Substitutions in a helical minibinder against an AhpC/TSA family protein

The target is an AhpC/TSA family protein from Candidatus Dojkabacteria, possibly a single domain of it. The site combines exposed hydrophobic side chains on strands with polar and charged residues from nearby loops and a helix.

Target sequence: MPLLNTQNQSLGFIAKDFMLSSSLGDFFLLSDFLNKQALLIVFISQSDANSLVFWPYLIDLYEKYSSDLNLIAVNSNDPIKSPSDHIDSLRKFTLENSLKFPYLVDSDQTCALSYNAQYNPENFLFRIKQTRAELFFKGNAVDNIPEPFNSQVHYLRNEIDQLLSGKEPINKKQNITGTRIVWK

Starting binder, 63 residues: SLYEEYERAQEENRKEFLAKIAVLKAQYLSGQIPLEVPEKEFREYMQKSAEIEKYYAALEAAQ

Here is the predicted structure of the unmutated complex.
Amino acid sequence: MPLLNTQNQSLGFIAKDFMLSSSLGDFFLLSDFLNKQALLIVFISQSDANSLVFWPYLIDLYEKYSSDLNLIAVNSNDPIKSPSDHIDSLRKFTLENSLKFPYLVDSDQTCALSYNAQYNPENFLFRIKQTRAELFFKGNAVDNIPEPFNSQVHYLRNEIDQLLSGKEPINKKQNITGTRIVWK
Amino acid sequence: SLYEEYERAQEENRKEFLAKIAVLKAQYLSGQIPLEVPEKEFREYMQKSAEIEKYYAALEAAQ
């Protein structure tokens, strides 16, 4: 798809529709998350060190921005190859941490493929315009990946602040450090 | 424009799908039916969305 597919690239990428079950058994559509100024989609697992150290930072980030930003976490790992990513584990984690945002299960990995997600964690920040979510930033959340709270630069928070101020992204860079999604 | 026609077609397909989902969720919440993930309806929606994209891509290539 030459021209229309080009509009889905980094400069004009529009969030792809999905319907995914949550860790708690309900289901969600992309359209459930288009009612605030921003949408943050994070591919993130329960099995790899990069995800595990990032979870507290992500929870803290949502507490700061939740009035203006919807957040969804997505687990796309194959639970046969990665048993810690089985839905029972995701449910336990969700309840134990009283997550205030959905943790969705991408069982057939179609969501990860349609977003061209390759890593856990991987952050996709979208600016909402009416019924559309336009990619605003994609990349690492912080410069100190192993210790996110001890970072000198908080890329994702800085970009959220730009978005909420009605400004353009500081840097739409695609520098990603993470653990590869466990494909089927 | 061709792009505007494409966006309108996709919006109409999306609205139709969301209306179906709203009815199903209301029935789930009221207890009329058990909670079931409407995979068939979503698959049909996504297939129609792909058909719309394919149709307009062909029109664009023919210009």
């Amino acid at each position: 798809m030459p021209l229309l597919n080009t509009q889905n690239q980094s400069l004009g990428f529009i969030a792809k529709d999905f319907m995914l079950s949550s860790s708690l058994g309900d289901f969600f559509l992309l359209s459930d998350f288009l009612n605030k100024q921003a949408l943050l989609i994070v591919f993130i697992s329960q099995s790899d060190a990069n995800s595990l150290v990032f979870w507290p930072y992500l929870i803290d980030l949502y507490e700061k921005y939740s009035s203006d930003l919807n957040l969804i976490a997505v687990n796309s790992n194959d639970p046969i190859k990665s048993p810690s990513d089985h839905i029972d584990s995701l449910r336990k984690f969700t309840l134990e941490n009283s997550l205030k945002f959905p943790y969705l299960v991408d069982s057939d990995q179609t969501c990860a493929l349609s977003y061209n997600a390759q890593y856990n964690p991987e952050n996709f920040l979208f600016r909402i315009k009416q019924t559309r979510a336009e990619l605003f930033f994609k990349g690492n959340a912080v410069d100190n990946i192993p210790e996110p709270f001890n970072s000198q630069v908080h890329y994702l928070r800085n970009e959220i602040d730009q978005l909420l101020s009605g400004k353009e992204p500081i840097n739409k860079k695609q520098n990603i450090t993470g653990t590869r999604i466990v494909w089927k | 424009s061709l792009y505007e026609e494409y966006e309108r077609a996709q919006e109409e397909n999306r609205k139709e799908f969301l209306a179906k989902i709203a009815v199903l969720k209301a029935q789930y919440l009221s207890g009329q039916i058990p909670l079931e993930v409407p995979e068939k309806e979503f698959r049909e929606y996504m297939q129609k969305s792909a058909e719309i994209e394919k149709y307009y891509a062909a029109l664009e290539a023919a210009q």

In the starting model, binder helix 1 lays F17, I21 and K25 across target F27 and L29, while R14 and E7 form salt bridges with target D17 and R132, respectively. Helix 2 covers target F18, M19 and F27 with L35, V37, P38 and F42, and its Y45 hydrogen bonds to target D17.

All structures and binding outcomes here are computer predictions, not measurements. Each step makes one substitution in the incumbent, the best binder so far, and is compared with it.

Step 1. Q10D, in helix 1, sends computed binding sharply down. Q10 has no lasting contact with the target, yet the aspartate variant cannot be placed reliably. The contacts do not explain this, though aspartate's negative charge or poor helix propensity may contribute.

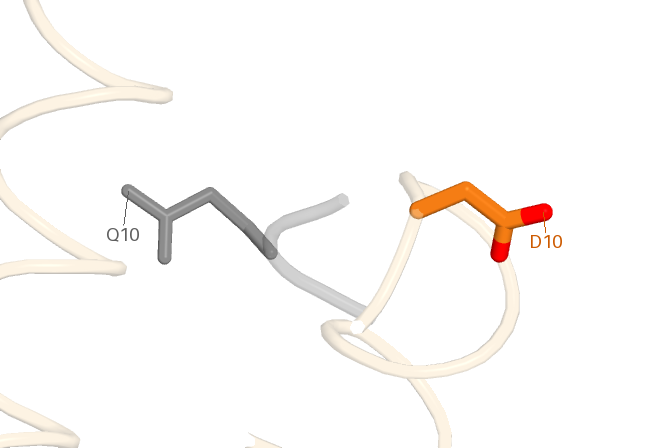
Q10D laid onto the earlier pose, with the old side chain gray and the new one orange; target residues, blue in close-ups, are too distant to appear here. Each close-up shows one of several predicted models, with close polar atoms joined by dashes; the description keeps to bonds found in a majority of the models.

Step 2. I21V, in helix 1, leaves predicted affinity about level. Valine rests against target F27 and L29 just as isoleucine does, so the extra carbon appears dispensable. The incumbent keeps I21.

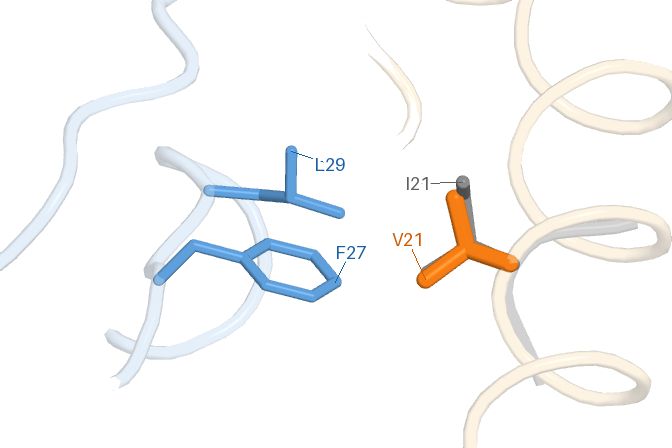
I21V beside target F27 and L29.

Step 3. With K25R, in helix 1, predicted binding is much stronger. Lysine only lies against target F27. Arginine keeps that contact, adds a hydrogen bond to the F27 backbone and forms a salt bridge with target D32. Since the charge is unchanged, the gain probably comes from the reach and multiple hydrogen bond donors of the guanidinium group. This variant becomes the incumbent.

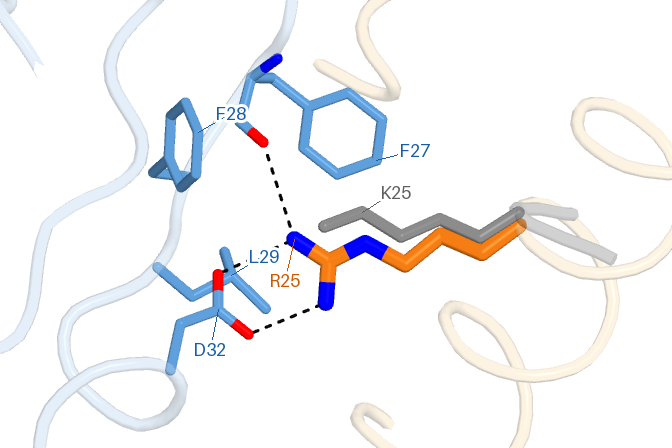
K25R with target F27, F28, L29 and D32.

Step 4. E39P, in helix 2, is predicted to bind worse. Both residues touch target M19, but neighbouring binder P38 loses its hold on target M19 and F27. New contacts from binder Y3, I21 and V37 to target R132, M19 and L20, respectively, do not compensate. Two consecutive prolines may distort this part of the helix.

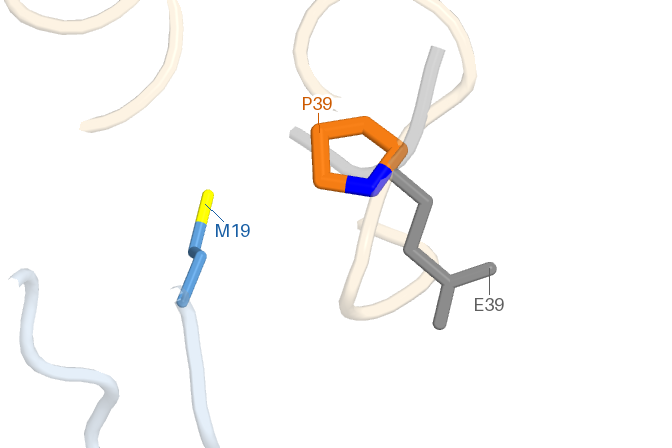
E39P next to target M19.

Step 5. R25N makes predicted affinity fall steeply. Arginine engages target F27 and D32, whereas the asparagine variant has no dependable modelled pose. A short, neutral amide presumably provides neither the long packing surface shared by lysine and arginine nor arginine's salt bridge. R25 stays.

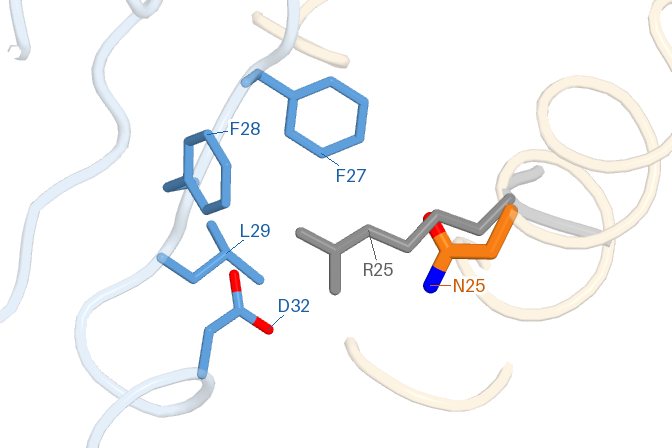
R25N laid onto the earlier pose, with target F27, F28, L29 and D32.

Step 6. Y3P, near the start of helix 1, makes little difference to computed binding. Tyrosine leans on target Q7 and hydrogen bonds to target N8 in the incumbent; proline meets target L3 instead. Proline is often tolerated in a helix's first turn, which may apply here. Y3 is retained.

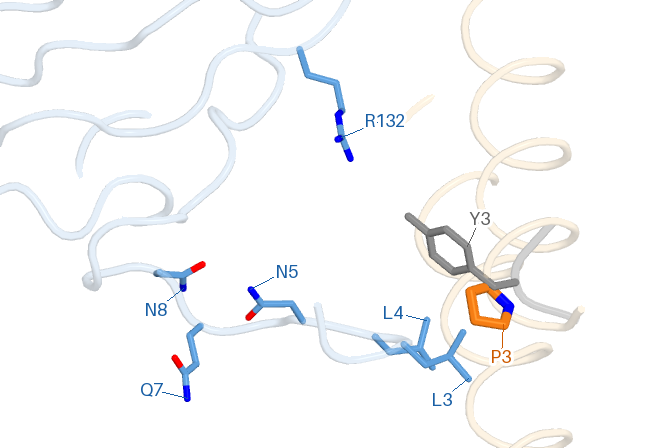
Y3P among target L3, L4, N5, Q7, N8 and R132.

Step 7. F17Y, in helix 1, comes out behind in the prediction. Phenylalanine sits against target L29, while tyrosine only grazes target M19 and L29. The added hydroxyl may be awkward to accommodate beside these nonpolar side chains.

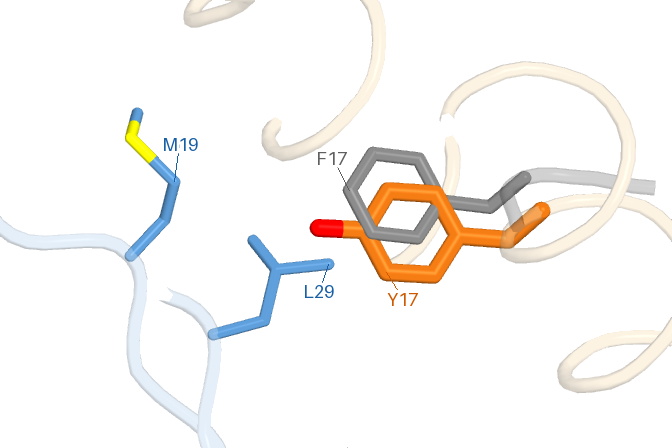
F17Y near target M19 and L29.

Step 8. Y3H is predicted to bind about as well as the incumbent and is not adopted. Histidine gives up the contacts with target Q7 and N8 and finds no stable replacement. Together with the proline result, this suggests that binder position 3 contributes little.

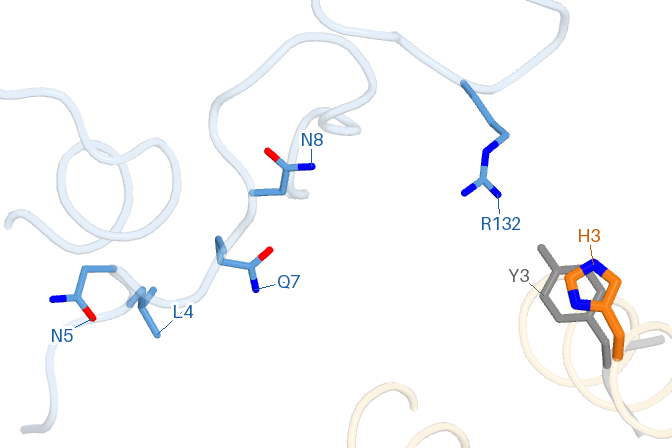
Y3H with target L4, N5, Q7, N8 and R132.

Step 9. With E53K, in helix 2, predicted binding is much weaker. Neither side chain holds a contact with the target in this comparison, but the binder shifts its pose. Direct contacts offer no explanation; the charge reversal might act at longer range or within the binder itself.

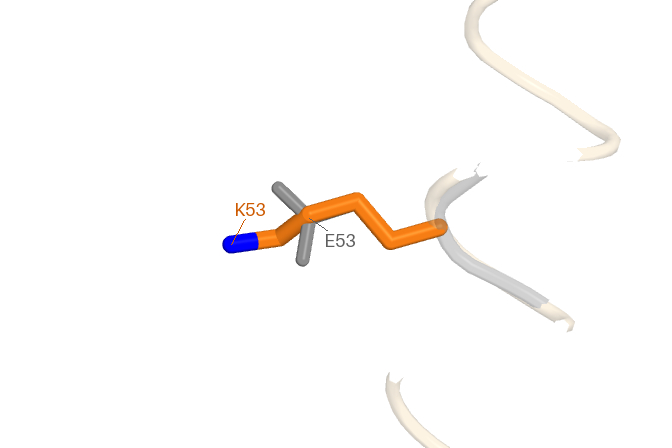
E53K with the old binder laid onto the new pose and no target residue near enough to draw.

Step 10. P38M, in helix 2, raises predicted affinity. Proline lies against target M19 and F27, whereas methionine merely brushes M19. Elsewhere, binder R14 gains a hydrogen bond to the backbone of target T131, and binder F42 settles against target D17. Binder F17, L18 and I21 lose contact with target L29, S31 and F27, respectively. The benefit therefore seems indirect, perhaps a reseating of the helices once proline is gone. M38 joins R25 in the incumbent.

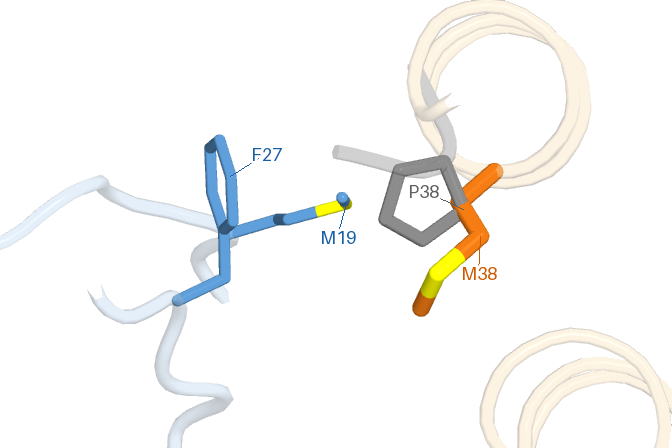
P38M beside target M19 and F27.

Step 11. I21L comes out far behind in the prediction. Either isomer touches target L29, and binder F17 regains that residue too, but binder R14 loses its hydrogen bond to target T131. Given the earlier tolerance of valine, a beta-branched side chain here may help to seat helix 1.

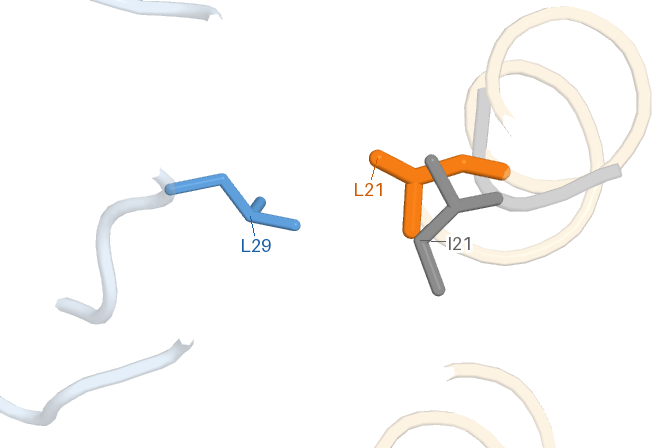
I21L against target L29.

Step 12. K48R, in helix 2, leaves computed binding essentially unchanged. Neither residue engages the target consistently, and the positive charge is conserved. Unlike at binder position 25, arginine finds no partner here, and K48 stays.

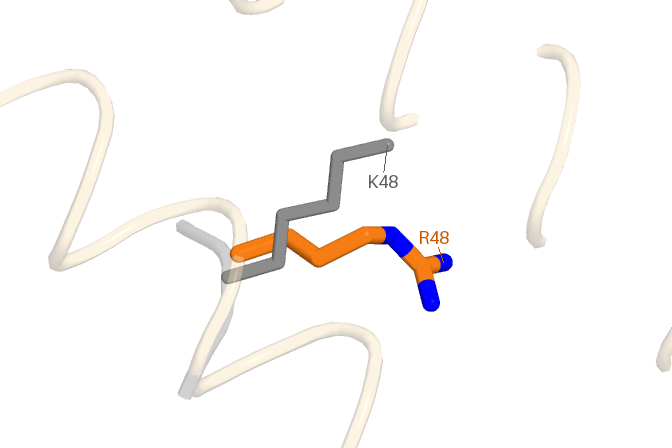
K48R, with no target residue close enough to show.

Step 13. With A57L, late in helix 2, predicted affinity holds steady. Alanine skims target L3, while leucine reaches target L4, and binder E7 forms a salt bridge with target R132. Extra contacts at this end of the interface apparently add little, and the substitution is not carried forward.

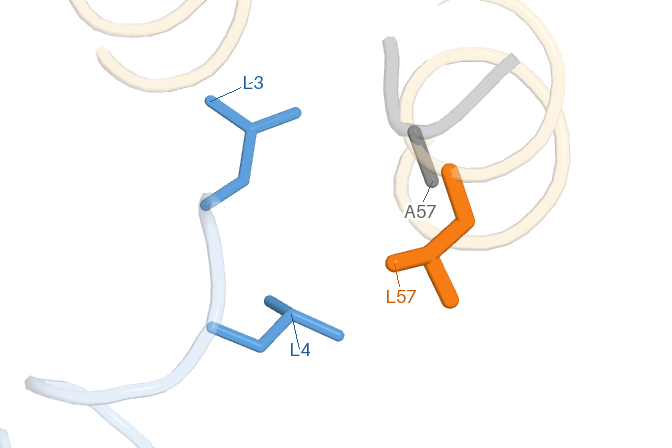
A57L near target L3 and L4.

Step 14. L35F, in helix 2, is predicted to bind far worse. Like leucine, the ring covers target M19 and F27. Binder F17 and I21 regain target L29 and F27, respectively, and binder Y28 hydrogen bonds to the backbone of target G25. However, binder R14 loses both its salt bridge with target D17 and its hydrogen bond to target T131. The bulkier residue may tilt the binder away from these polar partners.

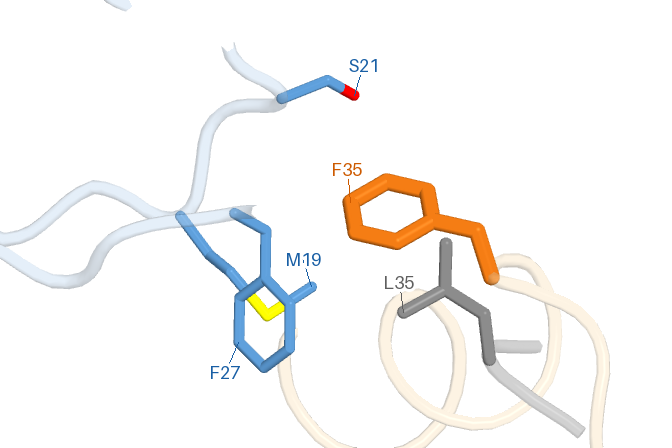
L35F with target M19, S21 and F27.

Step 15. With L35Y, computed binding goes down. Tyrosine meets the same target M19 and F27 as leucine, so the contacts alone do not account for the drop. Both aromatic replacements trail leucine, suggesting that a smaller aliphatic shape fits better.

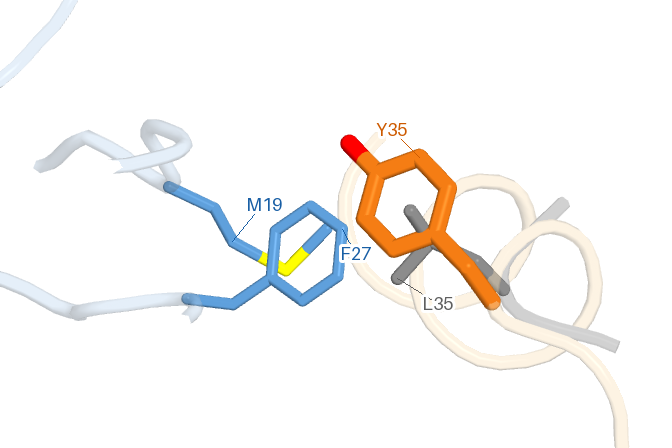
L35Y beside target M19 and F27.

Step 16. I21H weakens predicted binding. Histidine touches target F27 as well as L29, and binder Y3, F17 and A57 pick up target Q7, L29 and M1, respectively. Yet binder R14 again loses its salt bridge with target D17 and its hydrogen bond to target T131. Like leucine, histidine lacks beta branching and may seat the helix differently.

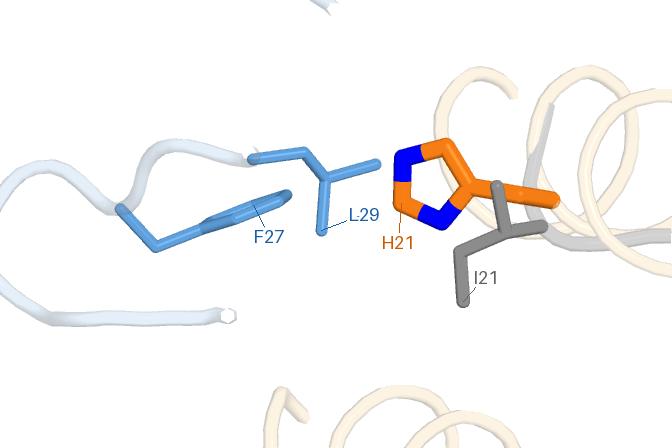
I21H with target F27 and L29.

Step 17. M46R, in helix 2, comes out about even in the prediction. A glancing contact with target D17 gives way to an equally faint one with target T110. Arginine forms no salt bridge with the aspartate, and the incumbent keeps M46.

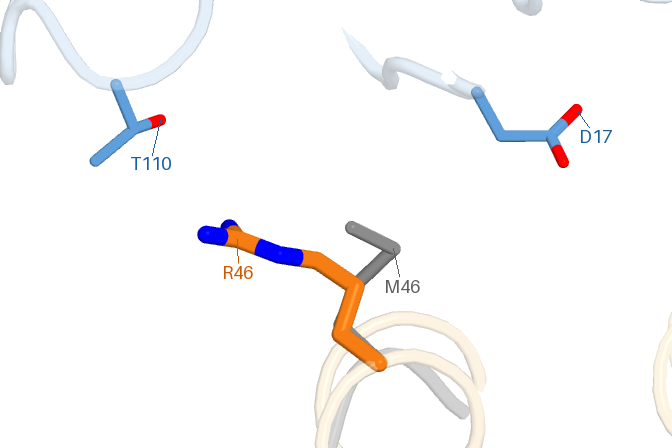
M46R near target D17 and T110.

The best design overall is the incumbent from step 10, carrying K25R and P38M. It is predicted to bind far better than the starting binder, and its interface is modelled with confidence.

Final binder: SLYEEYERAQEENRKEFLAKIAVLRAQYLSGQIPLEVMEKEFREYMQKSAEIEKYYAALEAAQ

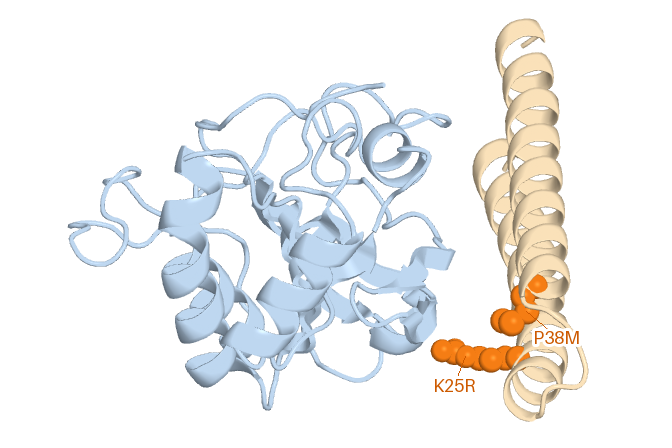
The whole final complex, with the target pale blue, the binder pale orange and the side chains that differ from the start as orange spheres.

Against this target, the predictions favor a hydrophobic patch flanked by two arginines. Binder R25 pairs with target D32, while binder R14 pairs with target D17 and hydrogen bonds to the backbone of target T131. The importance of R14 is inferred, since it is never substituted, but several variants with weaker predicted binding lose one or both of those bonds.

Within the patch, the predictions favor a beta-branched residue at binder position 21 over target L29, leucine at binder position 35 over target M19 and F27, and methionine rather than proline at binder position 38. The final model also places binder Y6 on target L3, binder Y28 on target F27, binder E39 on target M19, binder F42 across target D17, F18 and M19, and binder Y45 on target D17. Of these, only E39 is tested by substitution.

The predictions disfavor aromatic rings at binder position 35, leucine or histidine at 21, asparagine at 25, tyrosine at 17, and proline at 39 beside P38. They also disfavor Q10D and E53K, which change charge at positions with no steady target contact. Additional contacts alone do not ensure stronger predicted binding, especially when R14 loses its polar bonds along the way.